# Side-chain changes in a minibinder against a Caulobacter DUF5076 protein

The binder covered a largely helical surface of a DUF5076 domain-containing protein from Caulobacter, together with neighbouring loops. This surface presented both nonpolar and acidic side chains to the 89-residue minibinder.

Target sequence: MRGRVHARSGMPEEVVMDALTVPAAALRDTSAVELARVWIAERGLHCSLKFGLYAEESVVMETTAWGIILADLAGHVADALSAEGMGPRSTLYEAIVGSFNVEATSPTAQRTGGAPAASG

Starting binder sequence: MSKEEEEKAEKLRKLIKELEKALESGKYDEETQEILEAMLFVASIMLFLLRHGGSIAEYMGKQFERELKKKFSDVNLEEIKKFVEKILQ

A model of the two together, with the target as the first chain:
Amino acid sequence: MRGRVHARSGMPEEVVMDALTVPAAALRDTSAVELARVWIAERGLHCSLKFGLYAEESVVMETTAWGIILADLAGHVADALSAEGMGPRSTLYEAIVGSFNVEATSPTAQRTGGAPAASG
Amino acid sequence: MSKEEEEKAEKLRKLIKELEKALESGKYDEETQEILEAMLFVASIMLFLLRHGGSIAEYMGKQFERELKKKFSDVNLEEIKKFVEKILQ
């Protein structure tokens, strides 16, 4: 019976059973919607997404909605990091957005004139 | 949804498809293209609000309106909203 071993500070074997708690606001609001679950598992990032809310109506609304949601999520991350004393919220937010843009639009290693990728 | 709301939703779906087709045609100048894009955005928000309620409608609806105003700041959005509303009648 694997699912009954509990480890408070470690990585419990039943981590799926011990997922992050639902925010209190979502528990209070019967109209709340869970939009995403994001896990690092099997050496990769894995997501369950509630998408397609606007697929029948407009793809533009779907991409706009996810853009808004992602920006608000970045804001929540910046808030959490700031609360941990890692810097002013606005600085942390801009750093998160900057890293997102680099990852989303990173140039290939084959661009001329730059340092070789071996510098790593 | 009520029967009246379902009829409006179907009209909005048809309008949205017509606008998407027009925008893909490449036939219009920049000013007309922007007006068509604003109409598409407005119609899409209206359809979203017909199909959703509660927190998702209130949160996303406010955010969509903010994006509409930011993206189409040079467009008379009240006139566009009135035009789309007239199509729904």
């Amino acid at each position: 019976m694997r699912g009954r071993v509990h480890a408070r500070s470690g990585m419990p074997e039943e981590v799926v059973m011990d997922a992050l708690t639902v925010p209190a606001a979502a528990l209070r609001d019967t109209s709340a919607v869970e939009l995403a679950r994001v896990w690092i598992a099997e050496r990769g990032l894995h997501c369950s997404l509630k998408f397609g809310l606007y697929a029948e109506e407009s793809v533009v609304m779907e991409t706009t909605a996810w853009g808004i949601i992602l920006a608000d999520l970045a804001g929540h991350v910046a808030d959490a990091l700031s609360a941990e004393g890692m810097g002013p919220r606005s600085t942390l937010y801009e750093a998160i957005v900057g890293s997102f843009n680099v990852e989303a639009t990173s140039p290939t290693a084959q661009r001329t004139g730059g340092a070789p990728a071996a510098s790593g | 949804m009520s029967k009246e709301e379902e009829e409006k939703a179907e009209k909005l779906r048809k309008l949205i498809k017509e606008l998407e087709k027009a925008l893909e045609s490449g036939k219009y100048d920049e000013e007309t293209q922007e007006i068509l894009e604003a109409m598409l955005f407005v119609a899409s928000i209206m359809l979203f609000l017909l199909r959703h309620g509660g927190s998702i409608a209130e949160y996303m609806g406010k955010q969509f309106e903010r994006e509409l105003k930011k993206k189409f700041s040079d467009v008379n959005l009240e006139e566009i909203k009135k035009f789309v509303e007239k199509i729904l009648q």

All structures were computed, and every effect described here reflects a model's assessment of the interface rather than a measurement. Each step mutated the incumbent, the best design so far, and was compared with it. Mutations always refer to the binder.

## The edges of the site

The first step combined E20D/Q63F. E20 in helix 1 had grazed target S58, and Q63 in helix 3 had rested against target I68. Predicted binding was weaker, and the starting design was retained. The mutant could not be placed reliably on the target, so its contacts offered no explanation and neither mutation could be singled out.

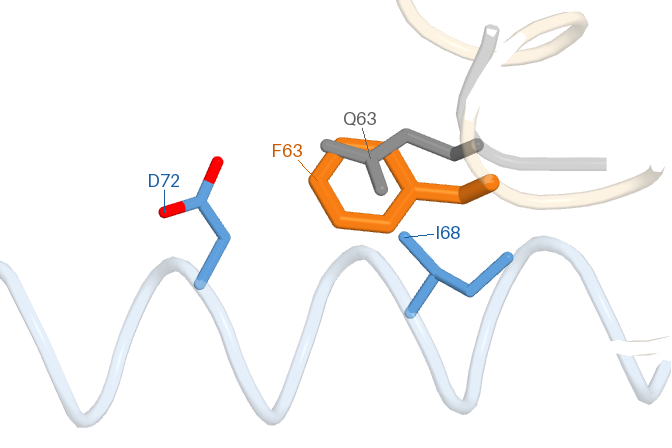
Q63F with target I68 and D72, showing the old side chain in gray, the new one in orange and target residues in blue. Each close-up shows one of several predicted models, with close polar atoms joined by dashes; the text follows the consensus of the predictions, so the two can differ.

I56Q replaced a helix 3 isoleucine that lay against target L53. It gave stronger predicted binding and was carried forward. The glutamine met target V33 and hydrogen-bonded to target Y54, while binder L40 gained contact with target V60. An amide probably suited this loop region because it could supply a hydrogen bond that isoleucine could not.

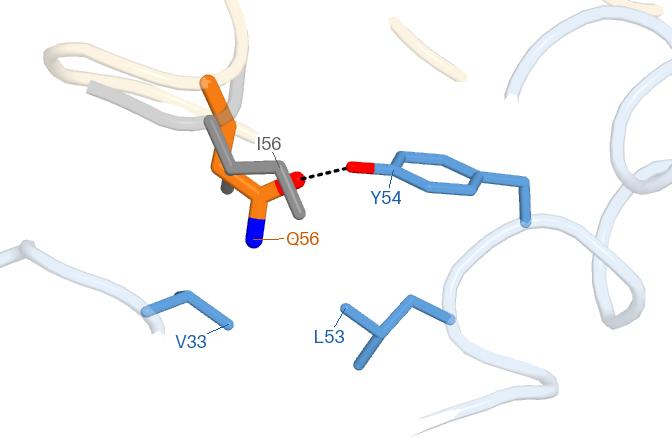
I56Q with target V33, L53 and Y54.

H52N altered the loop between binder helices 2 and 3, where histidine had brushed target L53 and E57. Predicted binding was essentially unchanged, and H52 stayed. Asparagine kept only a glancing contact with E57, suggesting that the position contributed little at this stage.

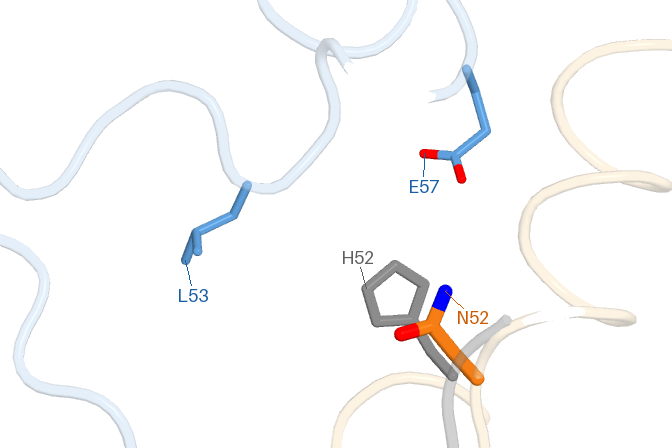
H52N with target L53 and E57.

## Helix 3 and the target helix

E67L removed a helix 3 glutamate that leaned on target T64. The mutant was predicted to bind more weakly and was discarded. Leucine touched target I68 instead, and binder H52 gained a hydrogen bond to target E57. Losing the T64 contact may have outweighed these gains.

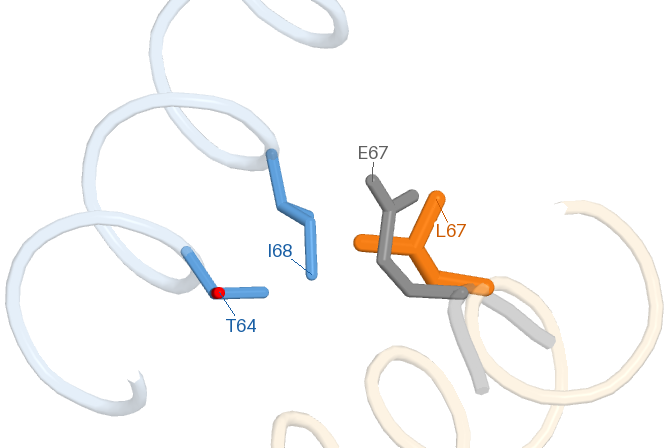
E67L with target T64 and I68.

M60F changed a helix 3 methionine seated among target Y54, A65 and I68. Predicted binding strengthened, making this the incumbent. Phenylalanine preserved those contacts and reached target I69, plausibly filling the hydrophobic patch more completely. Elsewhere, binder F41 reached target V60, binder F64 lost target Y54, and binder H52 met Y54 and hydrogen-bonded to target E57.

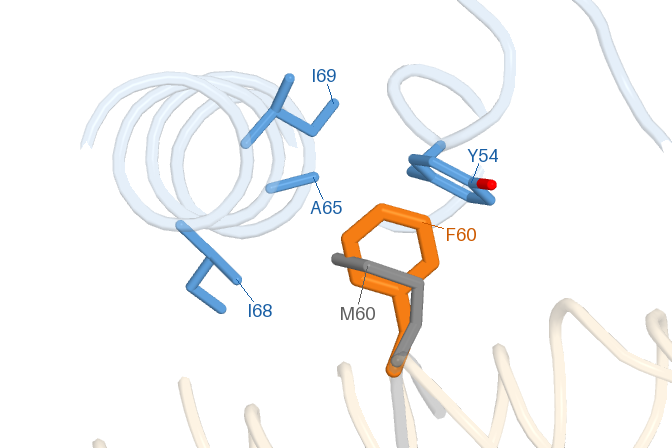
M60F with target Y54, A65, I68 and I69.

E67V was made next, with the glutamate now touching both target T64 and I68. Stronger predicted binding resulted, and the valine was kept. It maintained both contacts without carrying a negative charge. Because leucine had fared worse, albeit before M60F, compact shape probably mattered beyond hydrophobicity alone.

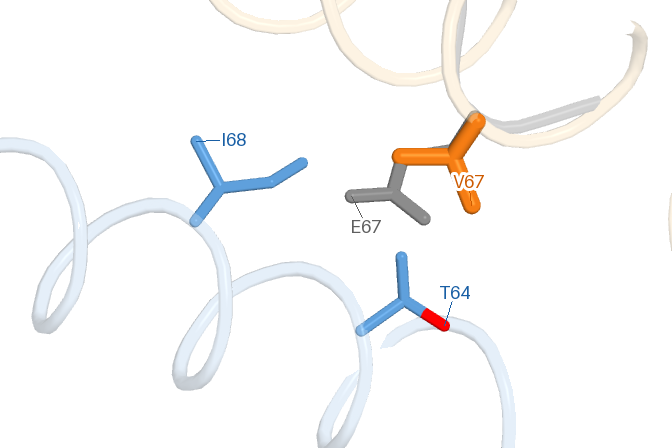
E67V with target T64 and I68.

F60Y added a hydroxyl to the ring lying against target Y54, A65, I68 and I69. This weakened predicted binding, so phenylalanine remained. Tyrosine lost I68 but held the others, and binder Y59 settled against target D72. The hydroxyl may have been awkward to accommodate in a largely nonpolar site, shifting the ring.

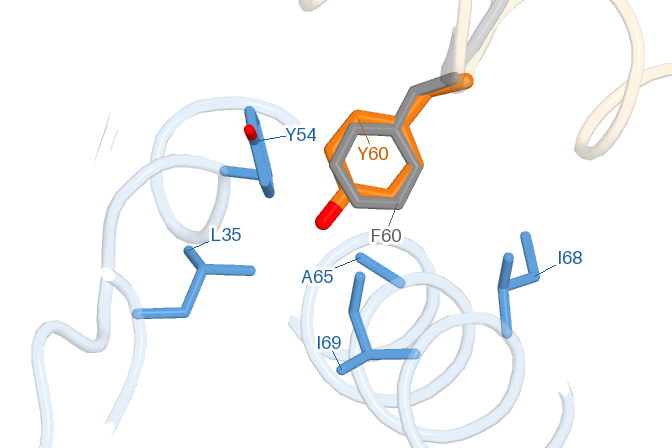
F60Y with target L35, Y54, A65, I68 and I69.

## The central face and the surrounding helices

K81Y replaced a helix 4 lysine with no persistent target contact. Predicted binding stayed about level, and the mutation was not adopted. The tyrosine likewise found no partner on the target.

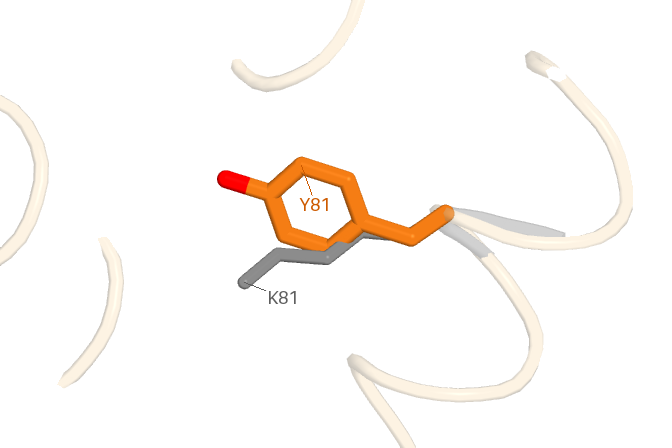
K81Y, with no target residue close enough to draw.

F41V/F64L exchanged two aromatic residues for smaller aliphatic ones. F41 in helix 2 had covered target V60, M61 and T64, and F64 in helix 3 had covered target M61, T64, A65 and I68. Predicted binding was far weaker, and the pair was rejected. Valine merely skimmed V60, while leucine retained only M61 and I68. Binder H52 and S55 also lost hydrogen bonds to target E57 and S31, respectively. New contacts from binder F48 and Y59 apparently could not offset the thinner central packing, though the cost of each mutation was not separated.

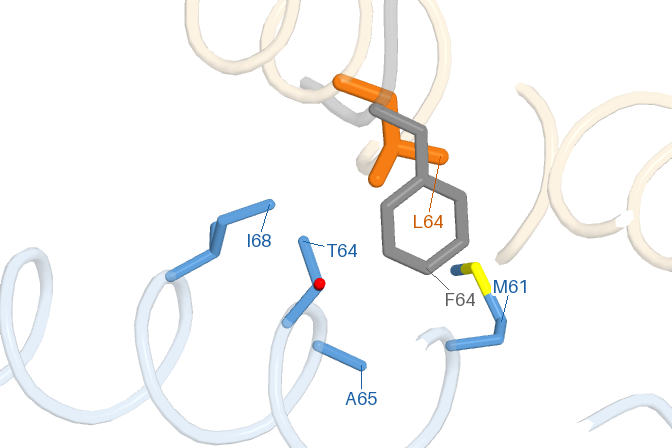
F64L with target M61, T64, A65 and I68.

F83Y modified a helix 4 residue that did not engage the target. No appreciable change in predicted binding followed, and F83 was retained. The added hydroxyl also stayed clear of the interface.

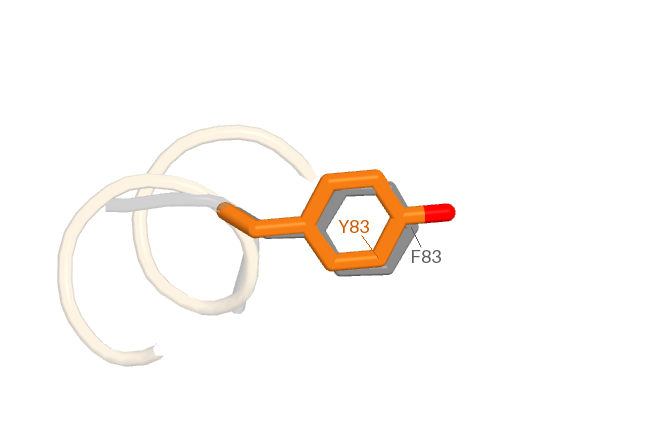
F83Y, with no target residue near enough to show.

E10K reversed a charge in helix 1, at a position without lasting target contact. The two designs were predicted to bind about equally, leaving the incumbent in place. The lysine acquired no target partner either.

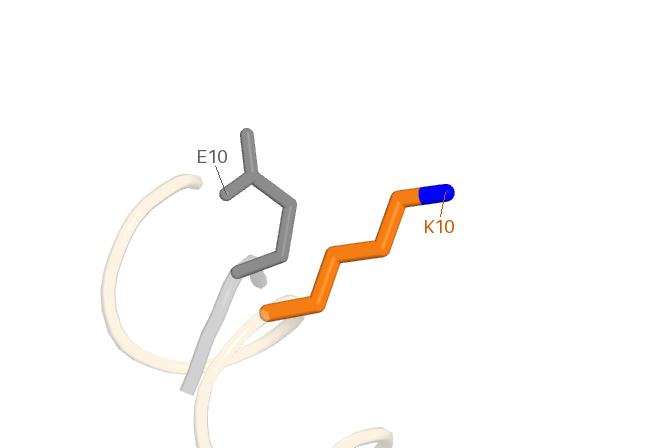
E10K, with no target residue within drawing range.

## The flanks of helices 2 and 3

Q63K/K71L changed two helix 3 residues, of which Q63 touched target I68 and K71 had no regular target contact. Predicted binding became stronger, and both were carried forward. K63 still lay against I68, and L71 remained off the interface. Binder Y59 gained packing with target D72, while binder S55 lost its backbone hydrogen bond to target S31. A positive charge near D72 may have helped, but no salt bridge appeared and this step did not isolate either mutation.

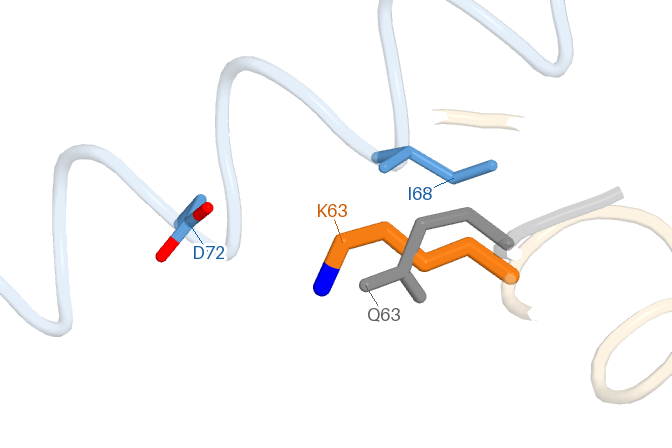
Q63K with target I68 and D72.

V42L enlarged a helix 2 residue that made no sustained contact with the target. Predicted binding was similar, and valine stayed. Leucine did not reach the target either, and a new contact between binder F48 and target E57 brought no evident benefit.

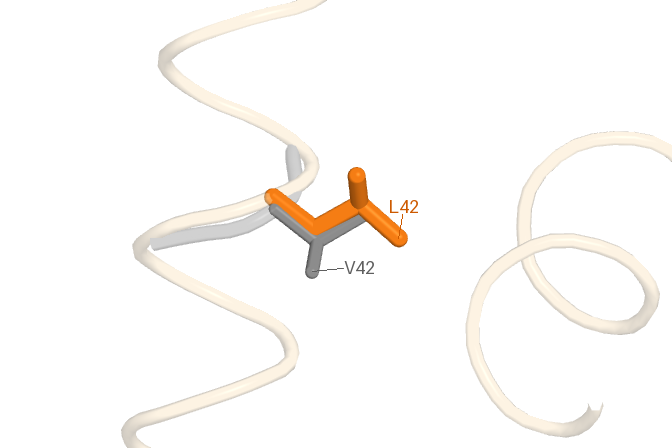
V42L, with no target residue close enough to draw.

R51T removed a helix 2 arginine that formed salt bridges with target E56 and E57 and lay along E57. Predicted binding held roughly steady, so the incumbent kept R51. Threonine hydrogen-bonded to E57, and binder S55 gained hydrogen bonding to target S31. These may have compensated, or the salt bridges may have been worth little, as is common where water competes for charged groups.

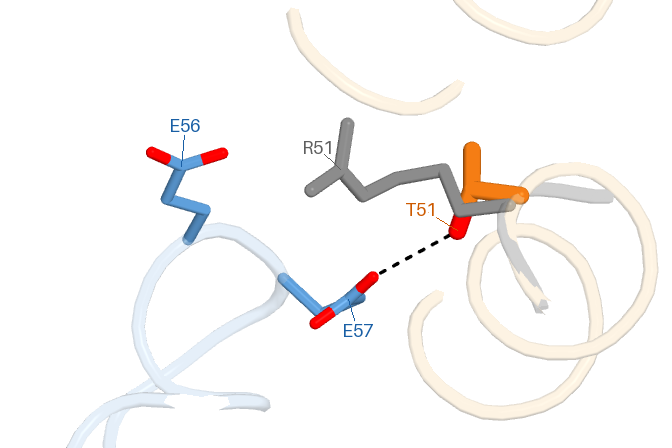
R51T with target E56 and E57.

F41L/K63E altered the ring spanning target V60, M61 and T64 and the lysine beside target I68. The result was much weaker predicted binding, and neither mutation was kept. L41 held only T64, while E63 still touched I68. Binder I45 and F48 picked up target M61, but binder H52 lost target Y54 and binder V67 lost T64. Reduced packing and repulsion between E63 and target D72 were both plausible causes.

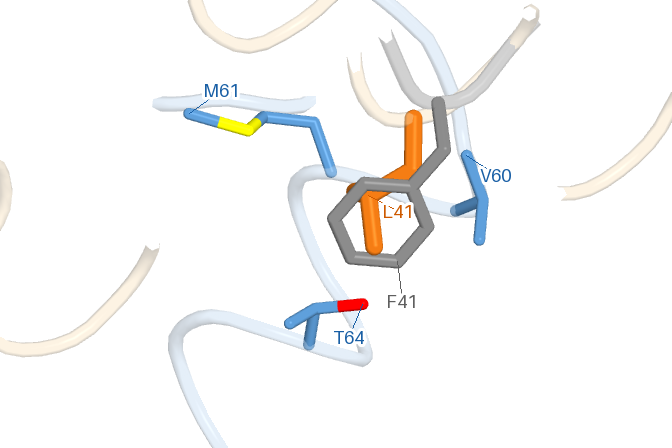
F41L with target V60, M61 and T64.

K63M changed only the lysine resting against target I68. Predicted binding weakened sharply, and lysine was retained. Methionine preserved the I68 contact, and binder S55 regained its backbone hydrogen bond to target S31, so the contacts did not explain the loss. Since methionine is similarly long but neutral, the result pointed to the positive charge, consistent with the earlier steps involving this position.

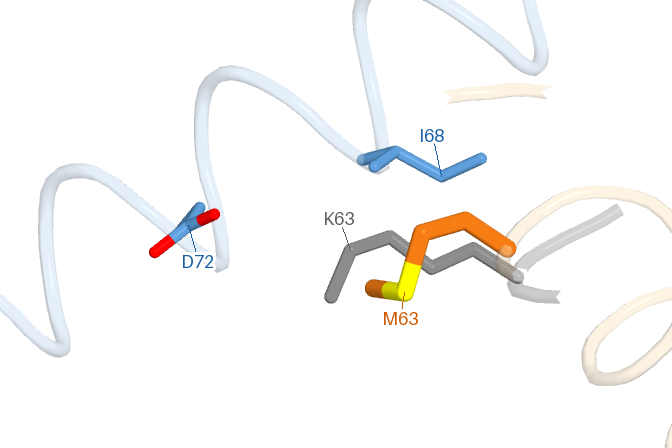
K63M with target I68 and D72.

## Positions outside the contact surface

A57K/E79K placed lysines in helices 3 and 4, where neither original residue had stable target contacts. Predicted binding was stronger, and the pair entered the incumbent. Neither lysine engaged the target directly. Longer-range attraction to its acidic surface was one possible explanation, although E10K had shown that added positive charge did not help everywhere.

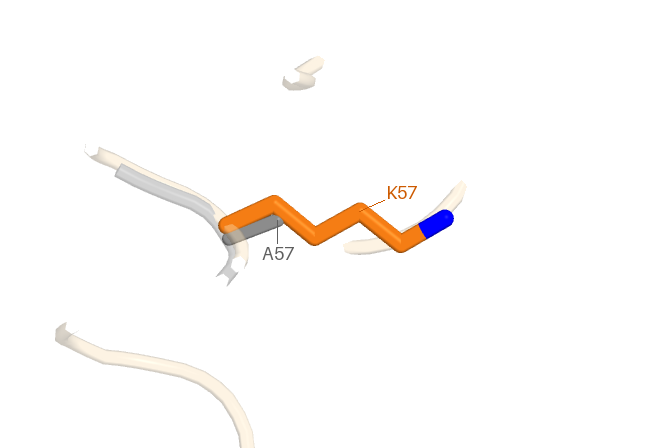
A57K, with no target residue near enough to show.

E24A removed a helix 1 glutamate that stood apart from the target. It made little difference to predicted binding and was not adopted. Alanine also remained out of contact.

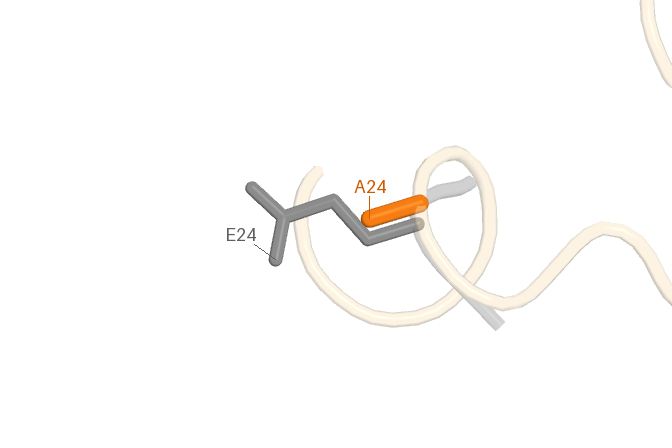
E24A, with no target residue within drawing range.

## The interface as a whole

The best design carried I56Q/A57K/M60F/Q63K/E67V/K71L/E79K. Its predicted binding was far stronger than that of the starting design, and its interface was modelled with confidence.

Final binder sequence: MSKEEEEKAEKLRKLIKELEKALESGKYDEETQEILEAMLFVASIMLFLLRHGGSQKEYFGKKFERVLKKLFSDVNLEKIKKFVEKILQ

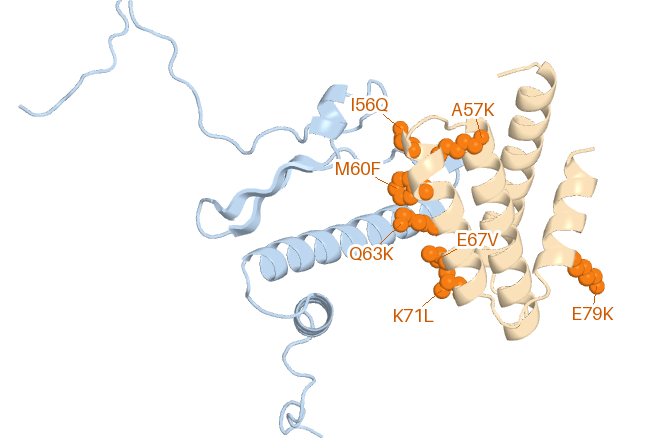
The final complex, with the target in pale blue, the binder in pale orange and side chains differing from the start as orange spheres.

The predictions favored broad hydrophobic coverage of the target helix from V60 to I69, supplied by binder F41, F60 and F64. They preferred phenylalanine to methionine or tyrosine at binder position 60, and compact valine at position 67, against target T64 and I68. Around this core, they favored a hydrogen-bonding glutamine at position 56, facing target Y54, and a positively charged lysine at position 63, near target I68 and D72. Binder Y59 and S55 added hydrogen bonds to target D72 and D29, though neither was varied. The salt bridges of binder R51 appeared replaceable, and most mutations away from the interface mattered little.

The changes to avoid, by these predictions, were loss of the charge at binder position 63, a hydroxyl on the ring at 60 and leucine at 67. Smaller side chains at 41 and 64 were also disfavored, although they were tested only in double mutants.